The target is an antibiotic biosynthesis monooxygenase from Croceimicrobium, possibly a single domain of the protein. The site is a mostly helical patch bordered by strand and loop residues, and the binder is a 125-residue nanobody.

Target sequence: MGCLEASKCLNFPSKSAIYCLVYRFEVKADSEARFLEAWKELTLLFREHCGGLGSRIHWDSQGHFFAYAQWPDQETRERASDLLPASAQAWRSQMTESCLKIETVLEGEMEIDLLT

Starting nanobody: EVQLVESGGGLVQPGGSLRLSCAASGVTFRNNLTGWFRQAPGKGREFVATHRSSGTNSRTNYADSVKGRFTISRDNAGNSVYLQMNSLRAEDTAVYYCLFLPLRASVSDTSGSYWGQGTQVTVSS

Predicted starting complex, target first:
């Protein structure tokens, strides 16, 4: 055989692909600064300690926020909370206390990336 | 480097007015979040007012306890933010802190919030 096993010679690339999430945040009117501060700090910690690829946060059409986040794969995202340092706990509390609602709106795998 | 200096605090009678100023250096308030928080003795830091802008959009928020009495404003040319405080009450007595949170980067993306050293407001007869 040209390869050790014929099926491995025909294997396609791994199905692990950039994993993306969209979150929506309904933020208390008195807590926008506290929310954004905590969101920034948590996002930096996810990048530094957990393999996160970063995130962007936006105003939504109702004046609240949505954020788009990227991960190398779903498994890395699922392990992230286990890898966060203890310092993240206060930021997580600050973020959740600043919101009336936090929801994951969408999750999925990137098919084509034309962002620069 | 970002530096924030508050001024304009003082002693005032109930029903009086004060105008707080926060002068910033190293930044512009355009395209950033700015605001005011206060801390009374023995209490945590409390939200008073924030203003944020991004592109053509802006949003101002006030604590319910100050709505209609306090107005946040800014002078982008002077790199200052202000808090006009009218109809002051004893419960407004606190140290008032200016806040700056970068939303777009002339600063590194690892920057957190910047705070001034505070200015004392005392409302007493």
């Amino acid at each position: 055989m040209g390869c050790l096993e014929a099926s491995k010679c025909l294997n396609f690339p791994s199905k692990s692909a950039i994993y993306c999430l969209v979150y929506r945040f309904e933020v208390k009117a008195d807590s926008e600064a506290r929310f954004l501060e905590a969101w920034k700090e948590l996002t930096l910690l996810f990048r530094e300690h957990c393999g996160g690829l970063g995130s962007r946060i936006h105003w939504d059409s109702q004046g609240h926020f949505f954020a788009y986040a990227q991960w190398p794969d779903q498994e890395t995202r699922e392990r992230a909370s286990d890898l966060l340092p203890a310092s993240a706990q206060a930021w997580r509390s600050q973020m959740t206390e600043s919101c009336l609602k936090i929801e994951t709106v969408l999750e999925g795998e990137m098919e084509i990336d034309l962002l620069t | 480097e970002v530096q924030l200096v508050e001024s304009g605090g003082g002693l005032v009678q109930p029903g009086g007015s004060l105008r707080l100023s926060c002068a910033a250096s190293g930044v512009t308030f355009r395209n950033n979040l700015t605001g005011w928080f206060r801390q009374a003795p023995g209490k945590g830091r409390e939200f008073v007012a924030t203003h944020r802008s991004s592109g053509t959009n802006s949003r101002t928020n006030y604590a319910d306890s100050v709505k209609g009495r306090f107005t946040i404003s800014r002078d982008n040319a002077g790199n200052s933010v202000y808090l006009q405080m009218n109809s002051l009450r004893a419960e407004d007595t606190a140290v008032y802190y200016c806040l700056f949170l970068p939303l777009r980067a002339s600063v590194s993306d690892t920057s957190g919030s910047y705070w001034g050293q505070g200015t004392q407001v005392t409302v007493s007869s």

Numbering runs sequentially along each chain and follows no antibody scheme. The site's helices supply Glu32, Ala33, Leu36, Glu37, Lys40, Glu41, Leu44, Arg47 and Trp91, its strands Trp59 and Phe65, and a loop Ala29 and Asp30.

All structures here are computer models, and every effect on binding is predicted from them, not measured. Edits are always to the binder, and each variant is compared with the parent, the best design up to that point. The starting nanobody has no reliable modelled position on the target.

Val107Ser, in CDR3, brings a predicted loss of affinity. It trades a greasy branched side chain for a small hydroxyl, but neither version docks convincingly, so no contact explains the loss. The edit is dropped.

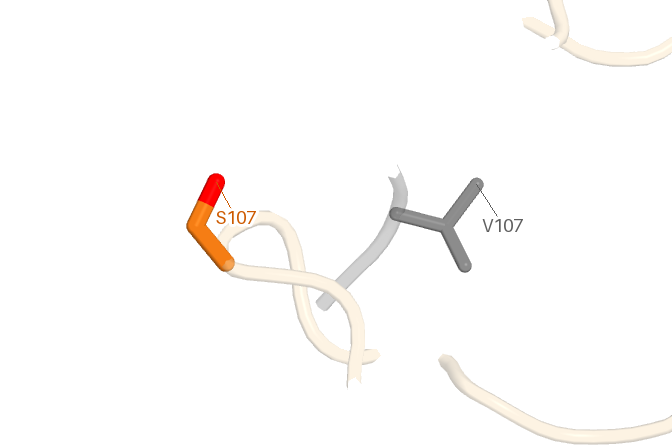
Val107Ser with the old binder overlaid on the new pose, old side chain gray and new orange; target residues, blue in these close-ups, are too distant to appear. These views use one predicted model apiece and draw its polar contacts as dashes; some don't hold up in repeat predictions, and the text doesn't count them.

Carrying Asp109Met, also in CDR3, the binder is expected to bind worse than the parent. A negative charge gives way to a flexible hydrophobic chain. Placement is uncertain both before and after, which leaves the cause unknown, and Asp109 stays.

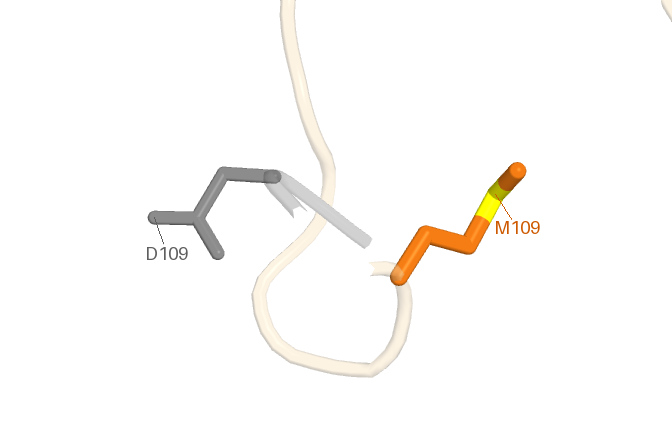
Asp109Met with the old binder overlaid on the new pose and no target residue near enough to draw.

Leu99Tyr, at the base of CDR3, makes the modelled binder bind better. The nanobody now takes up a defined position, with Tyr99 resting against target Ala33. Alanine leaves an exposed, low spot on a helix, which a broad aromatic ring plausibly covers well. This variant becomes the parent.

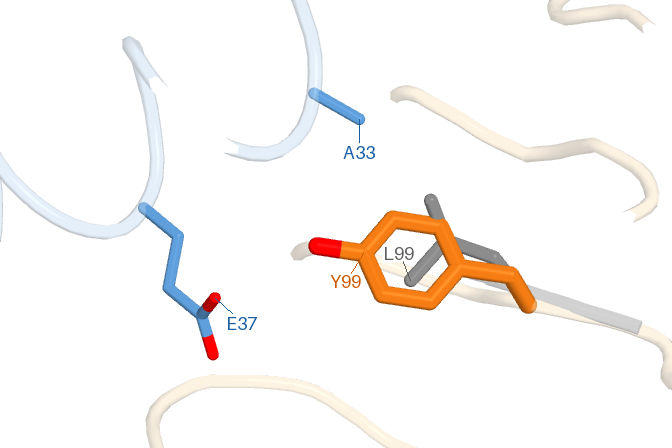
Leu99Tyr with target Ala33 and Glu37.

Ser111Gly, in CDR3, seems to help predicted binding. Ser111 grazes target Lys40 and Glu41, and glycine extends that light contact to Leu44. Elsewhere, binder Asn61 moves its hydrogen bond from target Glu32 to the backbone of Ala29. Losing the side chain may let the loop settle closer to the helix. The edit is kept.

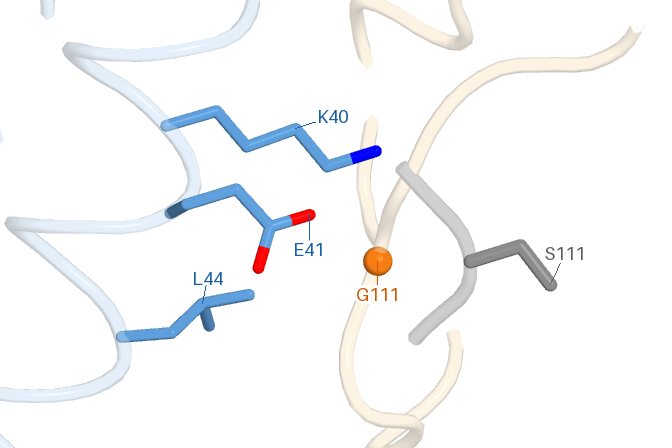
Ser111Gly with target Lys40, Glu41 and Leu44.

For Leu33Lys, in CDR1, computed binding is much lower. Binder Leu33 lies against target Ala33, and with lysine the complex loses its defined arrangement. A methyl group offers nothing to offset a buried charge, which is the likely problem. Leu33 is retained.

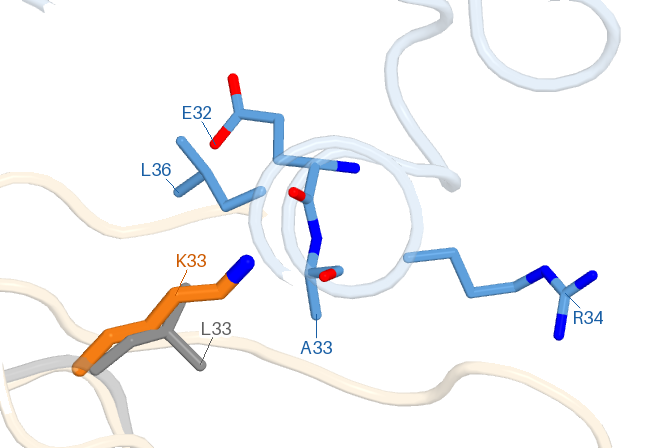
Leu33Lys overlaid on the earlier design's pose, with target Glu32, Ala33, Arg34 and Leu36.

The predicted outcome of Thr110Leu, in CDR3, is a loss of affinity. Thr110 has no lasting contact with the target, whereas the backbone of Leu110 hydrogen-bonds to target Lys40. Binder Arg59 gains a salt bridge to target Glu32, and binder Asn61 switches back from Ala29 to Glu32. These contacts look favorable and do not account for the decline. The parent is unchanged.

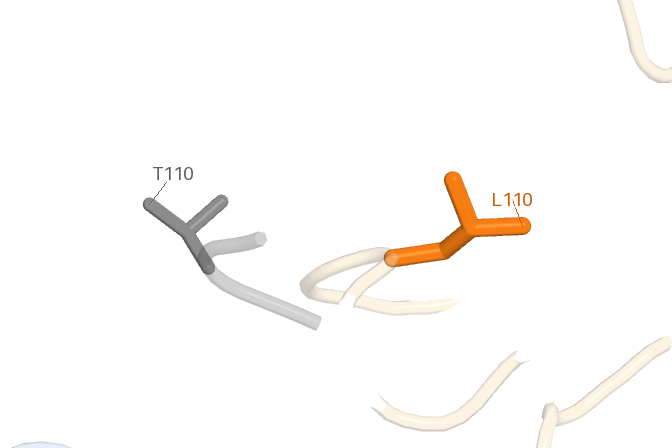
Thr110Leu with the old binder overlaid on the new pose and no target residue in drawing range.

Carrying Arg59Tyr in CDR2 with Leu101Arg and Ser113Tyr in CDR3, the binder is predicted to bind far worse. In the parent, Arg59 leans on target Trp59, Leu101 on Leu36 and Glu37, and Ser113 hydrogen-bonds to Glu37. The variant has no dependable pose. A charge in a hydrophobic contact or a ring in place of a small hydrogen-bonding group could each disrupt the fit, but the three effects cannot be separated. None is kept.

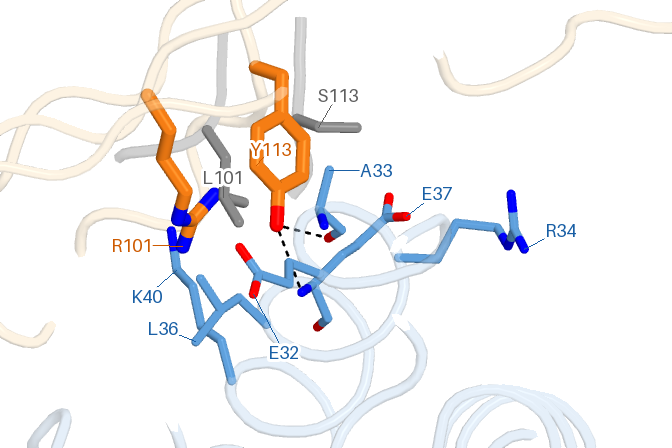
Leu101Arg and Ser113Tyr with target residues including Leu36, Glu37 and Lys40.

Leu103Glu, in CDR3, makes binding much weaker in the prediction. Leu103 only brushes target Leu36, yet with glutamate the model no longer places the nanobody reliably. A carboxylate may be unwelcome beside a leucine on a helix already rich in glutamates. Leu103 stays.

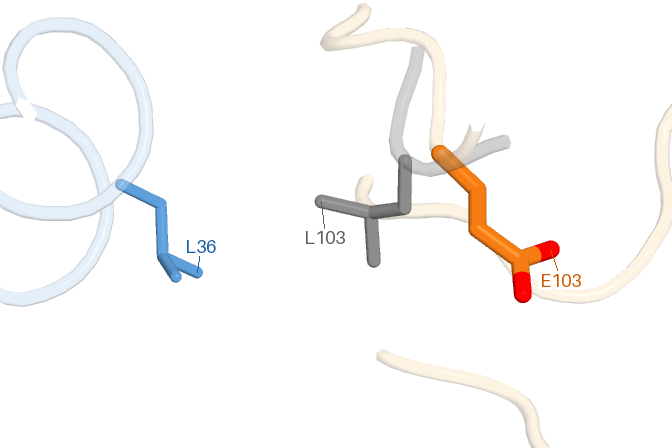
Leu103Glu with target Leu36.

Tyr99Gly seems to hurt modelled binding severely. Removing the side chain takes away the ring covering target Ala33, and the defined pose goes too. Glycine may also loosen the base of CDR3. The edit is discarded.

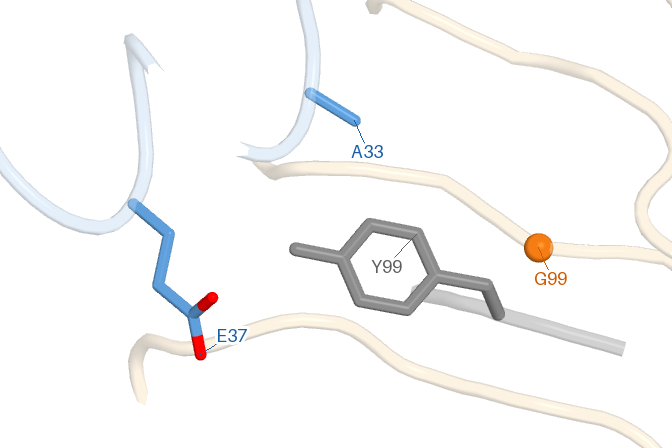
Tyr99Gly with target Ala33 and Glu37.

For Tyr99Met, predicted binding is far lower. Methionine makes only glancing contact with target Ala33, where tyrosine sits firmly. Together with leucine and glycine at this position, that suggests hydrophobicity is not enough and the shape of the ring matters. Tyr99 remains.

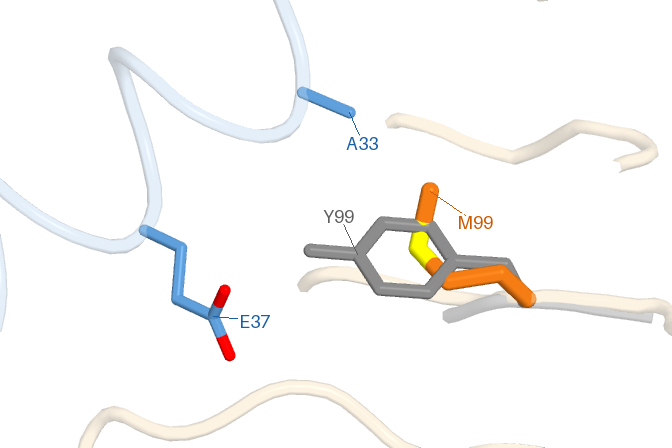
Tyr99Met with target Ala33 and Glu37.

Thr110Ile brings a large predicted loss of affinity. Threonine has no persistent target contact to lose, yet the isoleucine variant fails to dock convincingly. With the leucine result, this suggests that hydrophobic bulk here disturbs how the loop lies. The edit is not kept.

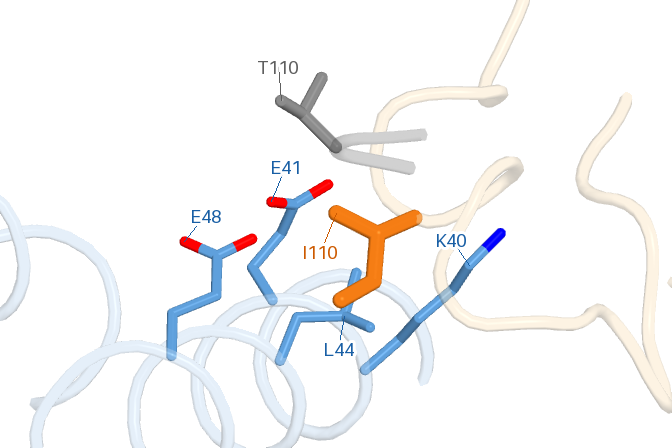
Thr110Ile overlaid on the earlier design's pose, with target Lys40, Glu41, Leu44 and Glu48.

Carrying Arg52Ile in CDR2 with Arg104Gly and Val107Ser in CDR3, the binder is expected to bind better than the parent. Arg52 forms a salt bridge with target Glu32 and lies against Trp59 and Phe65, while Ile52 makes nonpolar contact with Leu36 and Trp59. Binder Arg59 takes over the Glu32 bridge and hydrogen-bonds to the backbone of target Gly63, and binder Ser54 meets target Trp59.

Positions 104 and 107 make no sustained contact before or after. The rearrangement around CDR2 is a plausible source of the gain, but no edit can be credited alone, and Val107Ser by itself was unfavorable in the starting design. All three pass into the new parent.

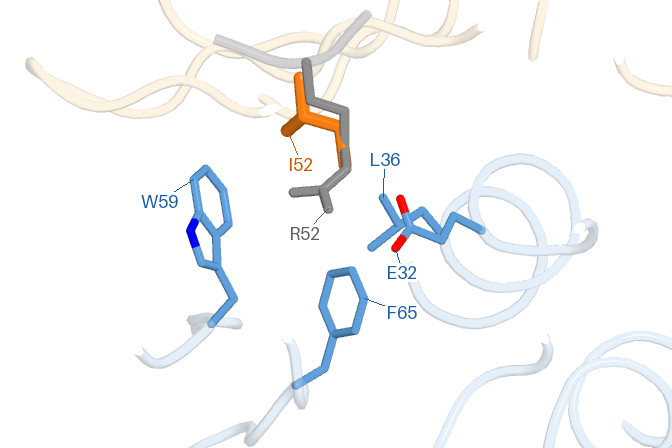
Arg52Ile with target Glu32, Leu36, Trp59 and Phe65.

Together, Leu33Phe in CDR1 and Tyr99Trp and Gly112Pro in CDR3 make predicted binding far worse. Phe33 shifts from target Ala33 to Leu36, and Trp99 still covers Ala33. Pro112 presses on target Glu37, Glu41 and Trp91, but the backbone hydrogen bond from Gly112 to Glu41 is gone. Binder Thr50 gains a hydrogen bond to target Glu32, Ile52 reaches Phe65, and Leu101 reaches Lys40.

The added contacts do not explain the loss. Proline has no backbone NH and stiffens the loop, which may matter, though either larger ring could also be responsible. The set is dropped.

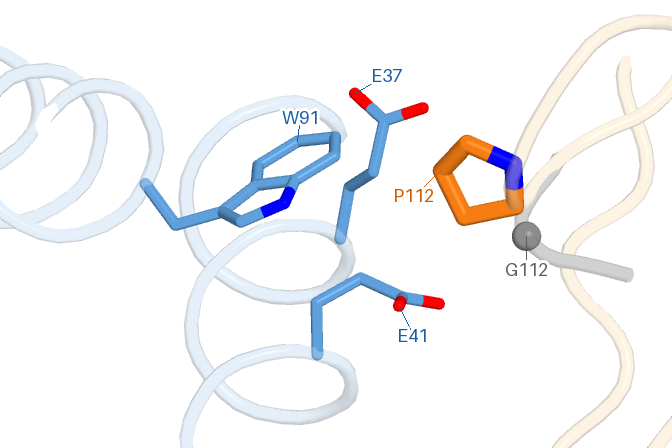
Gly112Pro with target Glu37, Glu41 and Trp91.

Leu33Val in CDR1, combined with Leu101Gln and Ser113Tyr in CDR3, seems to hurt computed binding badly. The edits shorten the side chain on target Ala33, make the one on Leu36 and Glu37 polar, and replace the serine bonded to Glu37. No reliable pose remains. Both variants containing Ser113Tyr fare poorly, but both also replace Leu101, so the cause is unresolved. The parent stands.

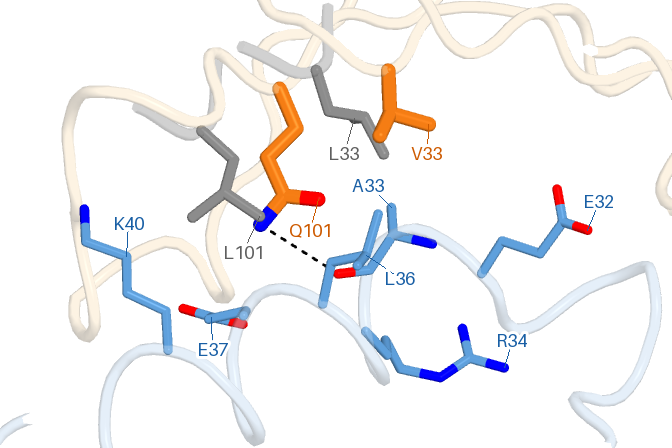
Leu101Gln and Leu33Val with target residues including Ala33, Leu36 and Glu37.

For Arg59Thr, in CDR2, modelled binding is much lower. Binder Arg59 pairs with target Glu32, lies against target Trp59 and hydrogen-bonds to the Gly63 backbone. With threonine the docking becomes uncertain, probably because a short, neutral side chain offers neither the reach nor the charge. Arg59 is retained.

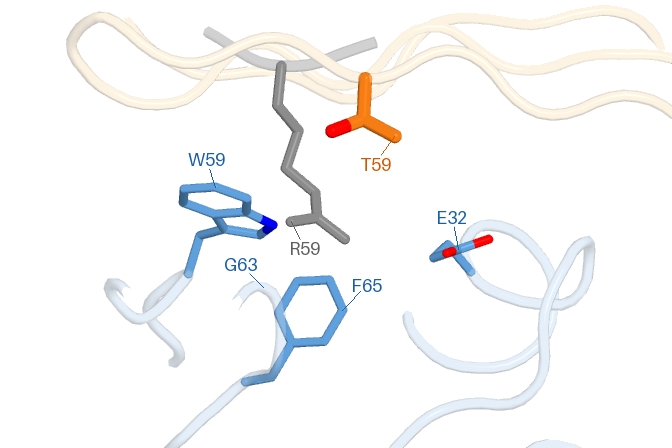
Arg59Thr with target Glu32, Trp59, Gly63 and Phe65.

The predicted outcome of Thr110Ser is a gain of affinity. Where threonine makes no steady contact, serine lightly touches target Glu41 and Leu44. Binder Leu103 now rests on target Lys40, and the backbones of Ala105 and Gly111 hydrogen-bond to target Arg47 and Glu41, respectively. In CDR2, Ser54 loses its contact with target Trp59, and Arg59 its bond to Gly63. Given that leucine and isoleucine both do worse than threonine, a smaller side chain probably lets CDR3 lie closer along the helix. The edit is kept.

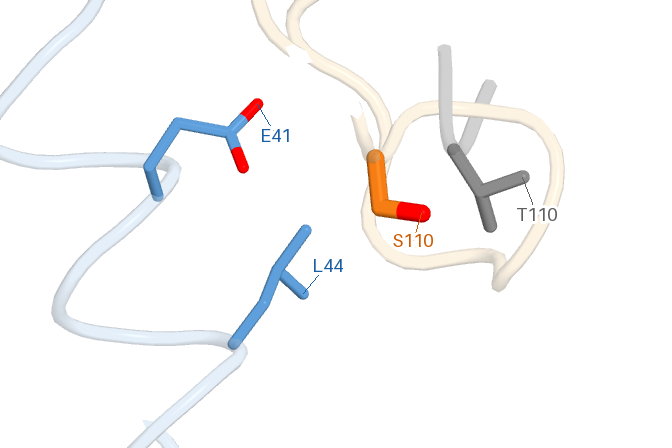
Thr110Ser with target Glu41 and Leu44.

This variant is the best overall, combining Arg52Ile, Leu99Tyr, Arg104Gly, Val107Ser, Thr110Ser and Ser111Gly. It is predicted to bind far better than the starting nanobody, and its interface is modelled with confidence.

Final nanobody: EVQLVESGGGLVQPGGSLRLSCAASGVTFRNNLTGWFRQAPGKGREFVATHISSGTNSRTNYADSVKGRFTISRDNAGNSVYLQMNSLRAEDTAVYYCYFLPLGASSSDSGGSYWGQGTQVTVSS

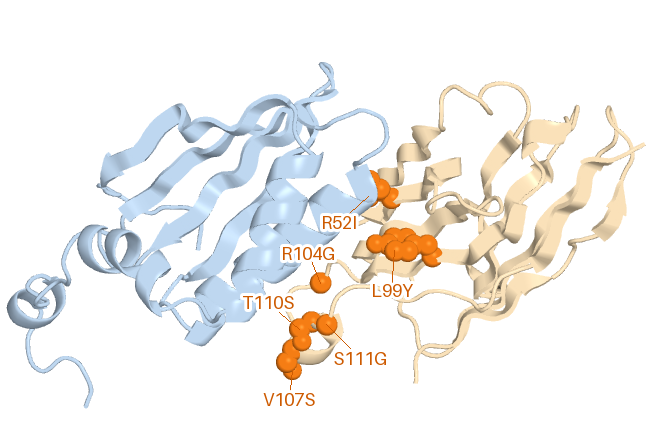
The final complex, with the target pale blue, the binder pale orange and side chains that differ from the start as orange spheres.

The predictions favor a binder that covers target Ala33 with tyrosine at 99 and leucine at 33. Framework Phe37 joins them and Phe47 rests on target Asp30, though neither is varied here. At binder position 59 they favor arginine, which can both pair with target Glu32 and lie against Trp59. Leu101 and Leu103 supply nonpolar contact with target Leu36, Glu37 and Lys40, although Leu101 is only ever changed alongside other residues.

Much of the remaining modelled interface comes from the CDR3 backbone. Pro102 and Asp109 hydrogen-bond to target Lys40, Ala105 to Arg47, and Gly111 and Gly112 to Glu41, while Ser113 bonds to Glu37 through both backbone and side chain. Serine and glycine across 110 to 113 appear to suit this close approach.

The predictions disfavor lysine at 33, glutamate at 103, glycine or a flexible aliphatic chain at 99, threonine at 59 and hydrophobic bulk at 110. Proline at 112 and tyrosine at 113 are suspect too, but only on the evidence of combined edits.